# Designing an antibody against a helical face of a Pseudomonas peptidase

How does an antibody grip a surface that is both oily and charged? The site on this Pseudomonas peptidase is built from helices that display leucine, phenylalanine, methionine and isoleucine beside acidic and basic side chains. Covering nonpolar groups generally favors association, but burying a charge is costly unless something replaces the water around it.

Target sequence: MALNKPNQELRRDLIAAAFDLEEAALEMFRVAKQRGDTELLEAMRTIEKLHEQADRLTAYADEVKAARITRAKAE

Starting antibody Fv: VH: QVQLVQSGAEVKKPGASVKVSCKASGYTDDYSLMNWMRQAPGQGLEWMGWILIAAGLTKYADKFQGRVTFTLDTSISTAYMELSRLRSDDTAVYYCARFDFFIRYLDYWGQGTLVTVSS VL: DVVMTQSPLSLPVTLGQPASISCRSSQSAVNLGLLIRFHWYLQKPGQSPQLLIYKLSKRASGVPDRFSGSGSGTDFTLKISRVEAEDVGVYYCMQNTFEGLTFGQGTKLEIK

Predicted complex (target, then binder):
């Protein structure tokens, strides 16, 4: 079933937010790698928390695609 | 396409050490964790730890801490696992497998290396 | 400290019949982002393990659609709608965290 415009936008927004979190995680990794092993290990732990949130947003986007999460039409 | 090729089977005596190699072709990036697992005869998979290819940063499973060492030779795209003070219950097939830190599952596996520890 | 418990450990199945393998995690997945840390691997006789299902329910490349994965909370299931001879092997669930990887004990699927 094709999504209506509010739900297409919701899905896109969730995917974009997940992408932004992954991009931030990559930058944290790159910066921490330049600073040394201790800083890289600490960053990797923080990045895991960002991964969890990006994964949640991606999963919600999948639920929107499957129509298990829906947004009412805009008024 | 990544391919992982491991060194050949080894027979060791108790108390010795073994060093297994895992050569990657088709290359891995900065985010790759090379994981090591083992599988005793008739048993399941047991995780031993990982090494981050880009930095040589390591994590060892508690059971193996103090006995296992992971190293890299980046010039030949090869990771190594060395296990010391071998016991007969270390007899197993040892596997390397790639885990991308951002995709977060094991996608490529080596063919396995049988290490037999016997007197 | 995550423990993965598989059931059954031995699964004899008649060719063409369905099969179901369960995996229970000692740590509950409190949200959808934690559920997709669960994966399934198949080790065929004499081979290395190979990825079967990743991120809870996604089939790896080349995996037939008779394989499906699902789960919620602590409970995860791999289903095979019709078992074929090529499906023989040991099935492992796996959960990943930054601190390490945890495998279930394995389920040996055999044709009876």
């Amino acid at each position: 079933m094709a999504l209506n415009k509010p739900n297409q936008e919701l899905r896109r927004d969730l995917i974009a937010a997940a992408f932004d979190l992954e991009e931030a995680a990559l930058e944290m990794f790159r910066v921490a790698k330049q600073r040394g092993d201790t800083e890289l290990l600490e960053a990797m732990r923080t990045i895991e928390k960002l991964h969890e949130q990006a994964d949640r947003l991606t999963a919600y986007a999948d639920e929107v695609k499957a129509a298990r999460i829906t947004r009412a039409k805009a008024e | 396409q990544v391919q992982l090729v491991q060194s050949g089977a080894e027979v060791k005596k108790p108390g010795a050490s073994v060093k297994v190699s895992c050569k990657a072709s088709g290359y891995t990036d900065d985010y790759s964790l090379m994981n090591w697992m083992r599988q005793a005869p008739g048993q399941g998979l047991e995780w031993m730890g990982w090494i981050l290819i880009a930095a040589g940063l390591t994590k060892y499973a508690d059971k193996f801490q103090g006995r296992v060492t992971f190293t890299l030779d980046t010039s030949i795209s090869t990771a190594y696992m060395e296990l010391s003070r071998l016991r007969s219950d270390d007899t197993a097939v040892y596997y390397c497998a790639r885990f991308d830190f951002f995709i977060r599952y094991l996608d490529y596996w080596g063919q396995g290396t049988l290490v037999t520890v016997s007197s | 400290d995550v423990v993965m418990t598989q059931s059954p450990l031995s699964l004899p199945v008649t060719l063409g019949q369905p099969a179901s393998i369960s995996c229970r995690s000692s740590q509950s997945a409190v949200n959808l982002g934690l559920l997709i840390r669960f994966h399934w691997y198949l080790q065929k006789p004499g081979q290395s393990p190979q990825l079967l299902i990743y991120k809870l329910s996604k089939r790896a490349s080349g995996v037939p659609d008779r394989f499906s994965g699902s789960g919620s909370g602590t409970d995860f299931t791999l289903k095979i709608s019709r078992v074929e001879a090529e499906d023989v092997g040991v099935y492992y669930c796996m959960q990943n965290t930054f601190e390490g990887l945890t495998f279930g004990q394995g389920t040996k699927l055999e044709i009876k």

All structures and binding outcomes here are computed predictions, and none comes from experiment. Residues are numbered sequentially along each chain, without a standard antibody scheme.

In the starting model, the heavy-chain loops cover a nonpolar patch that includes target L26, F29, L40, M44 and I47. The light-chain loops lie mainly along the more polar stretch from target R45 to Y60. Each candidate is made from, and compared with, the parent sequence, meaning the best design so far.

## CDR-H3 and the loops around it

Problem: What happens when heavy-chain F101S in CDR-H3 is combined with light-chain N31Y in CDR-L1?

Solution: Predicted affinity falls sharply, and neither change is kept. In the parent sequence, heavy-chain F101 rests against target F29, M44 and I47, while light-chain N31 hydrogen-bonds to target E52 and lies against R56. Serine is probably too small and polar to replace the ring, and tyrosine may not fit where asparagine does. The candidate cannot be placed reliably on the target, so its contacts are unknown, and either change could be responsible.

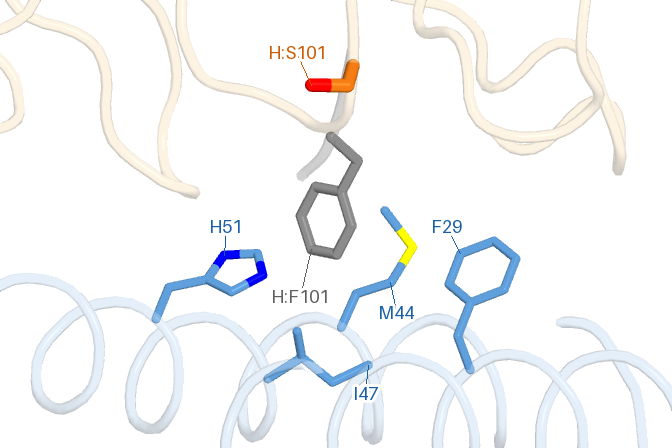
Heavy-chain F101S, laid onto the earlier design's pose, with the old side chain in gray, the new one in orange, and target F29, M44, I47 and H51 in blue. Each close-up shows one of several predicted models, with close polar atoms joined by dashes; the text goes by what most predictions agree on, which may be fewer bonds.

Problem: How does the antibody fare with heavy-chain Y31L in CDR-H1 and heavy-chain R104L in CDR-H3?

Solution: It is a much poorer predicted binder, so the parent sequence stays. Heavy-chain Y31 covers target L26 and F29, and heavy-chain R104 forms salt bridges with target E22 and D55 while leaning on H51. Leucine has neither an aromatic ring nor a charge. Lost charge pairing is a plausible cause, but the changes come together and yield no trustworthy bound structure.

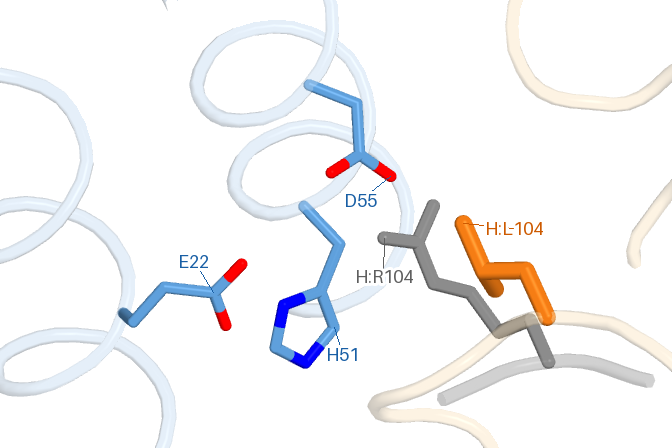
Heavy-chain R104L with target E22, H51 and D55.

## The rim: CDR-H2, CDR-L1 and CDR-H1

Problem: What follows from heavy-chain L57I in CDR-H2 together with light-chain L32P in CDR-L1?

Solution: The modelled interaction gets stronger, and this candidate becomes the parent sequence. Heavy-chain I57 retains leucine's contacts with target D37 and L41 and also reaches L40. Light-chain P32 stays against target Y60 but gives up A59 in this model, while neighboring light-chain N31 gains a hydrogen bond to target R56. Isoleucine's branching may suit the surface, or proline may steady its loop, but the credit cannot be divided.

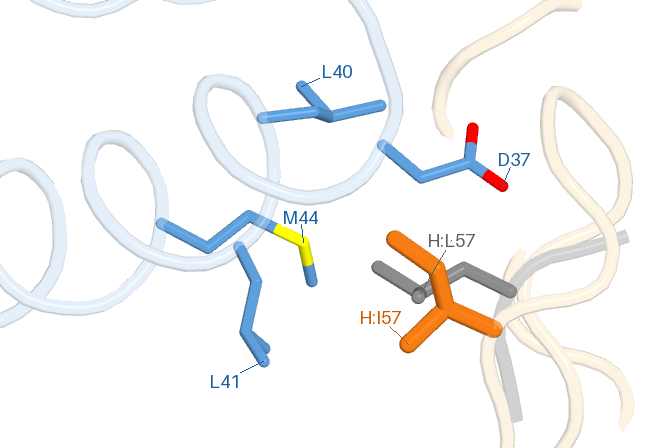
Heavy-chain L57I with target D37, L40, L41 and M44.

Problem: What if that isoleucine is shortened by one carbon, through heavy-chain I57V?

Solution: Predicted binding is essentially unchanged, and isoleucine remains. Valine still meets target D37 and L41 but no longer reaches L40. That contact therefore seems dispensable, which cautions against using it to explain the previous gain.

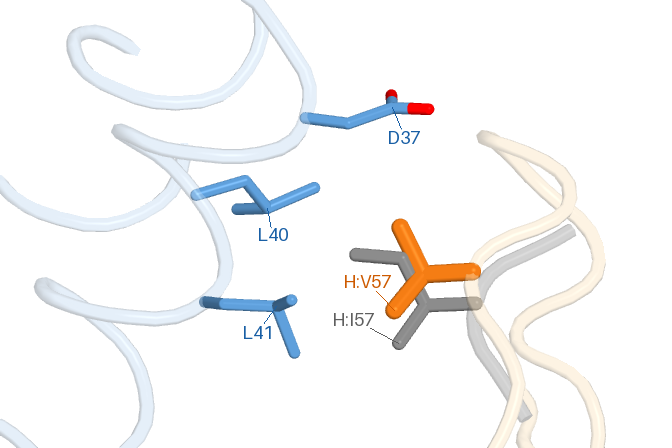
Heavy-chain I57V with target D37, L40 and L41.

Problem: In CDR-H1, what is the effect of heavy-chain Y31S?

Solution: Predicted affinity holds about level, and the change is not adopted. In the current parent sequence, the tyrosine lies on target L26 and F29 and hydrogen-bonds to R30, whereas serine keeps only F29. Heavy-chain A54 also loses contact with target K33, and light-chain N31 loses its hydrogen bond to target R56. Evidently a side chain can look well connected while contributing little net benefit.

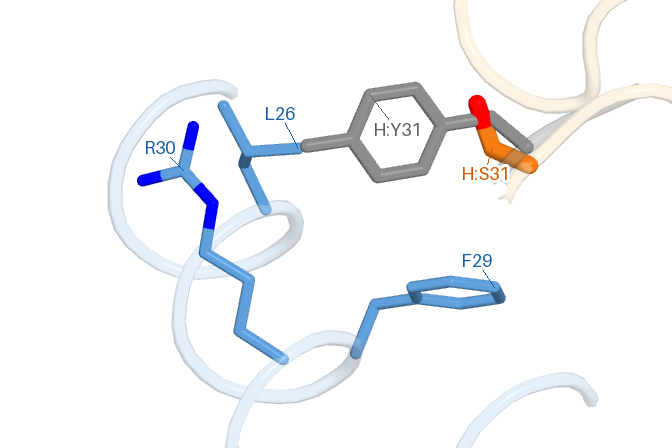
Heavy-chain Y31S with target L26, F29 and R30.

## The loops facing the acidic residues

Problem: What does heavy-chain R104L do on its own?

Solution: The change is computed to be unfavorable and is dropped. The salt bridges to target E22 and D55 disappear, and leucine only grazes H51. Packing is also lost between heavy-chain A54 and target K33, heavy-chain F101 and target F29, and light-chain P32 and target Y60. Arginine may thus both complement the acids and help seat the other loops.

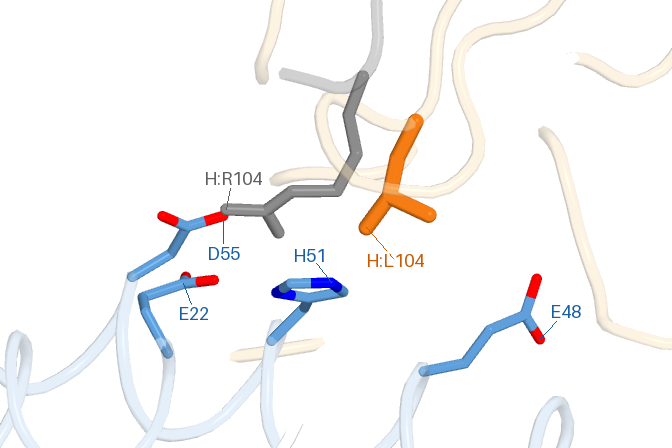
Heavy-chain R104L with target E22, E48, H51 and D55.

Problem: Suppose heavy-chain L52P in CDR-H2 accompanies light-chain F98E in CDR-L3. What is the result?

Solution: Predicted binding is greatly reduced, and both changes are discarded. In the parent sequence, heavy-chain L52 nestles against target F29, L40 and M44, and light-chain F98 lies along target R45 and E48. No dependable arrangement emerges for the candidate. Proline could distort CDR-H2, and glutamate could be repelled by target E48, but neither effect is isolated.

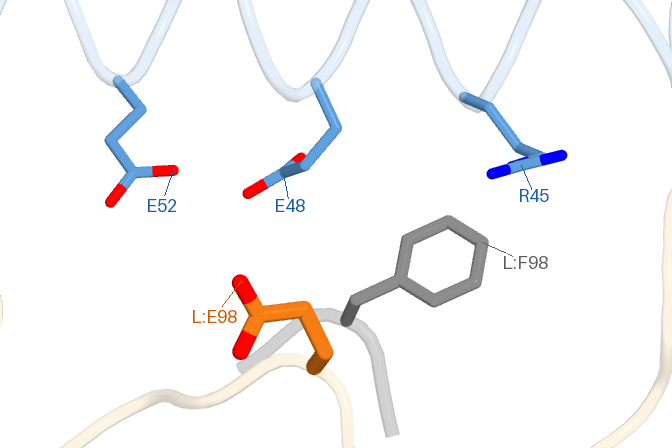
Light-chain F98E with target R45, E48 and E52.

Problem: Where does pairing heavy-chain Y31T with heavy-chain R104G lead?

Solution: The modelled interaction gets weaker, leaving the parent sequence in place. Threonine, like serine, touches only target F29, and glycine makes no lasting contact with the target. Light-chain K55 picks up a salt bridge with target D55, but light-chain N31 loses its hydrogen bond to target R56 and light-chain P32 leaves target Y60. The earlier single changes make the missing arginine the likelier cause, although threonine is not tested alone.

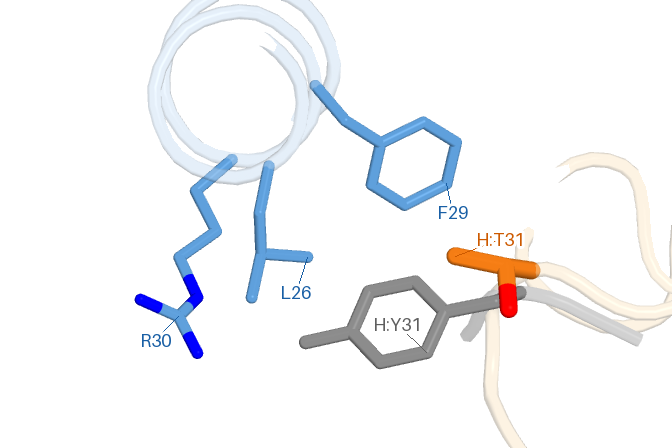
Heavy-chain Y31T with target L26, F29 and R30.

## CDR-H1 and its partner loops

Problem: How do heavy-chain L33V in CDR-H1 and light-chain N31W in CDR-L1 perform together?

Solution: The candidate is a far poorer predicted binder and is set aside. Heavy-chain L33 only brushes target M44, while light-chain N31 hydrogen-bonds to target E52 and R56. The new complex is too uncertain to read contacts from. Both candidates with a large aromatic at light-chain position 31 fare badly, which suggests a preference for a compact polar group, though each carries another change.

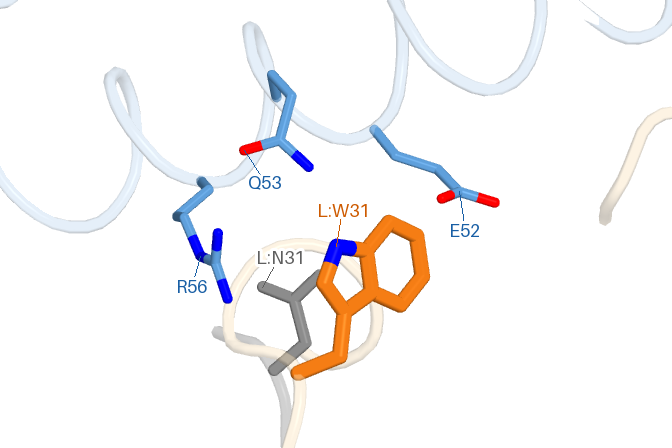
Light-chain N31W with target E52, Q53 and R56.

Problem: What comes of placing a positive charge in CDR-H1 with heavy-chain Y31R?

Solution: Predicted affinity rises, and arginine joins the parent sequence. It keeps tyrosine's packing against target F29 but loses the contact with L26 and the hydrogen bond to R30. Heavy-chain A54 also parts from target K33. No new salt bridge appears, and serine keeps the same target partner without a gain, so the contacts do not explain this improvement.

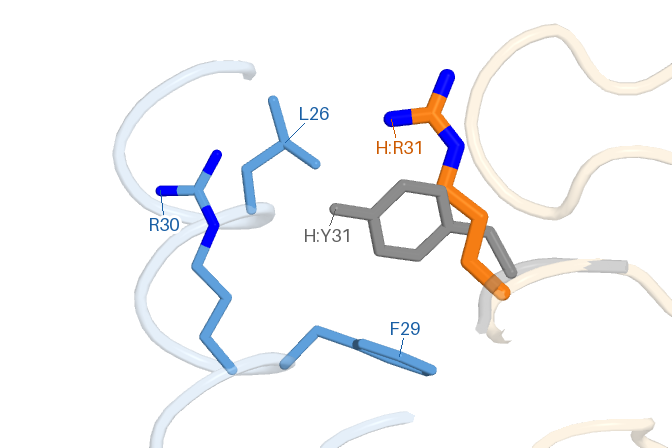
Heavy-chain Y31R with target L26, F29 and R30.

Problem: Two positions along, what does the isomer swap heavy-chain L33I do?

Solution: Predicted binding is reduced, so leucine stays. Both side chains make only glancing contact with target M44, which leaves the result unexplained at the interface. Branching closer to the backbone might disturb packing within the antibody.

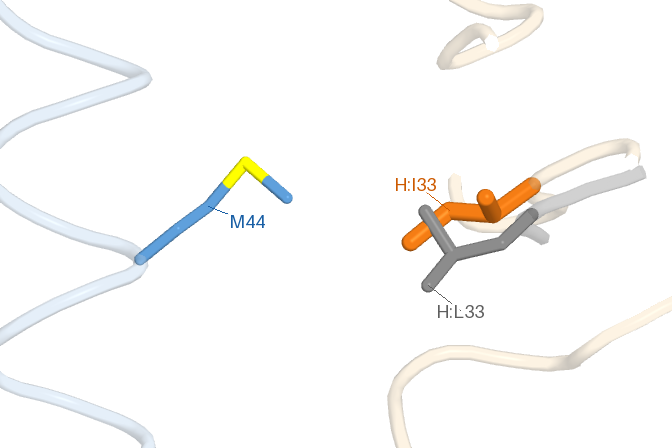
Heavy-chain L33I with target M44.

## CDR-H3 and CDR-L3

Problem: How does histidine compare with arginine in heavy-chain R104H?

Solution: The modelled interaction gets much weaker, and arginine is retained. In this parent sequence, arginine lies against target H51 and pairs with D55. Histidine keeps the H51 contact and adds a hydrogen bond there, but loses the salt bridge. Elsewhere, light-chain P32 replaces light-chain N31 in packing against target R56, light-chain R37 gains a hydrogen bond to the backbone of target E48, and heavy-chain F101 loses target F29.

Shorter and mostly neutral, histidine probably shares the inability of leucine and glycine to complement the acids. The contacts do not show why its penalty is so large.

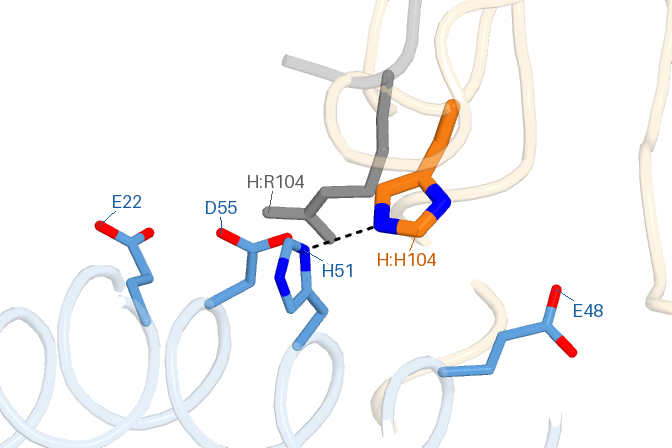
Heavy-chain R104H with target E22, E48, H51 and D55.

Problem: What happens with light-chain I36M in CDR-L1 plus light-chain F98L in CDR-L3?

Solution: This candidate is a better predicted binder, and both changes carry forward. Methionine sits against target D55, as isoleucine does. Light-chain F98 contacts only target E48 in this parent sequence, whereas leucine reaches target M44 and R45 and makes a backbone hydrogen bond with E48. The smaller side chain may settle more closely against the helix, though methionine could also contribute.

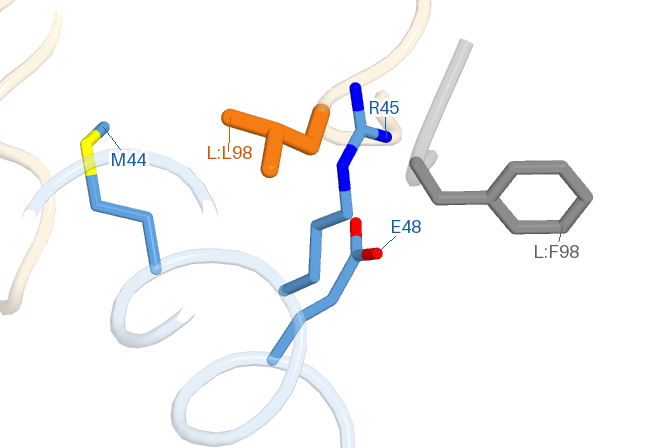
Light-chain F98L with target M44, R45 and E48.

Problem: Further along CDR-L3, what is the effect of light-chain L101I?

Solution: Predicted binding is about the same, and the parent sequence stands. Neither residue has a persistent contact with the target, so this conservative swap probably leaves the interface undisturbed.

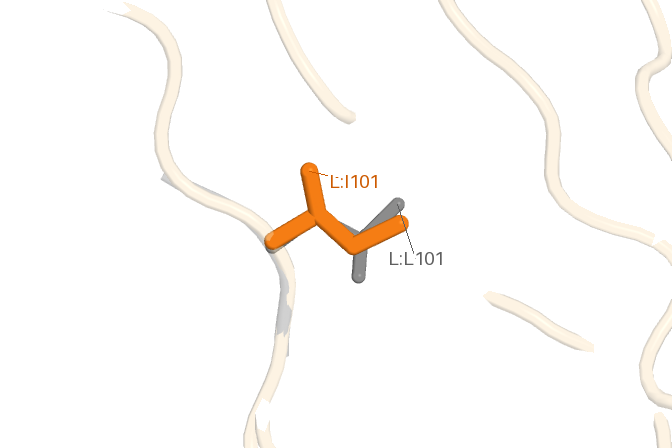
Light-chain L101I, with no target residue near enough to be drawn.

## The tip of CDR-H2

Problem: What if adjacent alanines are enlarged, through heavy-chain A54V and A55S?

Solution: The pair is computed to be roughly neutral and is not kept. Valine rests against target K33, as heavy-chain A54 does in the current parent sequence. Serine, like the alanine it replaces, merely skims target D37 and L40. The added atoms appear to fit without finding new partners.

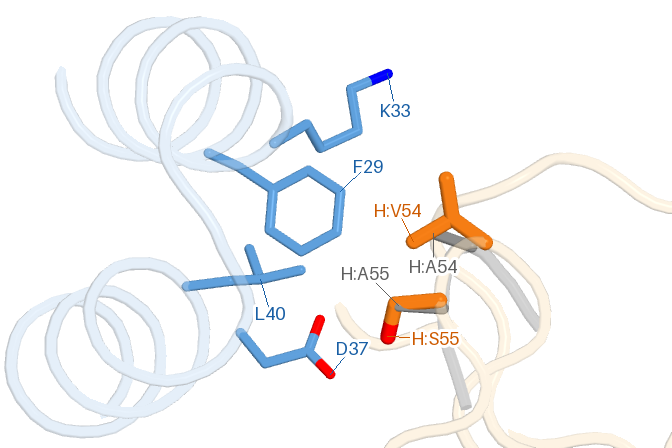
Heavy-chain A54V and A55S with target F29, K33, D37 and L40.

Problem: How does heavy-chain A55M fare alongside light-chain T97H in CDR-L3?

Solution: Predicted affinity hardly moves, so neither change is adopted. Methionine turns alanine's faint contact into packing against target K33, G36, D37 and L40. Histidine, like threonine, scarcely reaches target E48, although light-chain R37 gains packing and a salt bridge with that glutamate. The costs of ordering a flexible side chain and removing water from charges may offset these additions.

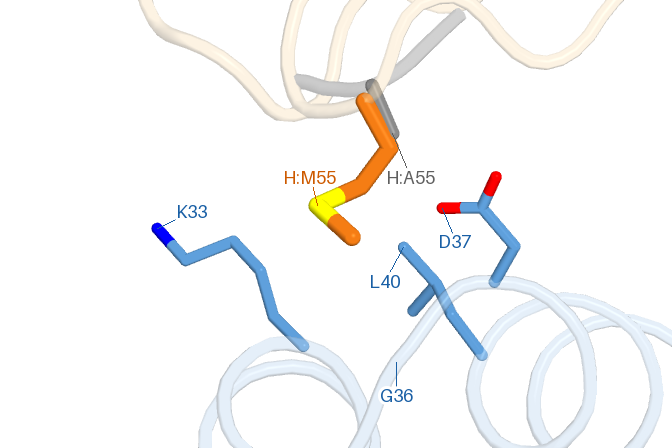
Heavy-chain A55M with target K33, G36, D37 and L40.

## The whole interface

The best design carries heavy-chain Y31R and L57I with light-chain L32P, I36M and F98L. It is a far better predicted binder than the starting antibody, and its interface is modelled with confidence.

Final sequence: VH: QVQLVQSGAEVKKPGASVKVSCKASGYTDDRSLMNWMRQAPGQGLEWMGWILIAAGITKYADKFQGRVTFTLDTSISTAYMELSRLRSDDTAVYYCARFDFFIRYLDYWGQGTLVTVSS VL: DVVMTQSPLSLPVTLGQPASISCRSSQSAVNPGLLMRFHWYLQKPGQSPQLLIYKLSKRASGVPDRFSGSGSGTDFTLKISRVEAEDVGVYYCMQNTLEGLTFGQGTKLEIK

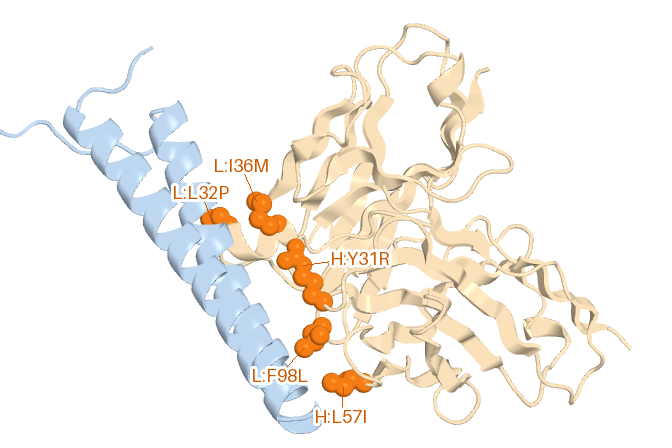
The final complex, with the target in pale blue, the antibody in pale orange, and side chains that differ from the start as orange spheres.

What, then, does this target want? The predictions favor a nonpolar center. Heavy-chain F101 and F102 together cover target A25, L26, F29, M44, I47 and H51, while heavy-chain L52 and I57 and light-chain L98 extend aliphatic packing across target L40, L41, M44 and R45. Valine serves about as well at heavy-chain position 57. Support for the other assignments comes from modelled contacts and paired changes.

Around that center, the predictions favor matched polar groups. The clearest case is heavy-chain R104, whose long, positive side chain reaches target E22 and D55. Heavy-chain D30 pairs with target K33, and light-chain N31 and R37 engage target E52. Arginine is also preferred at heavy-chain position 31, for unclear reasons. Light-chain P32, against target A59 and Y60 in the final model, and light-chain M36, against target D55, each belong to a favorable pair.

The predictions argue against replacing heavy-chain R104 or putting isoleucine at heavy-chain position 33. Less certainly, because the changes are paired, they disfavor serine at heavy-chain 101, proline at heavy-chain 52, large aromatics at light-chain 31 and glutamate at light-chain 98. Extra bulk at the tip of CDR-H2 is tolerated but brings no predicted gain.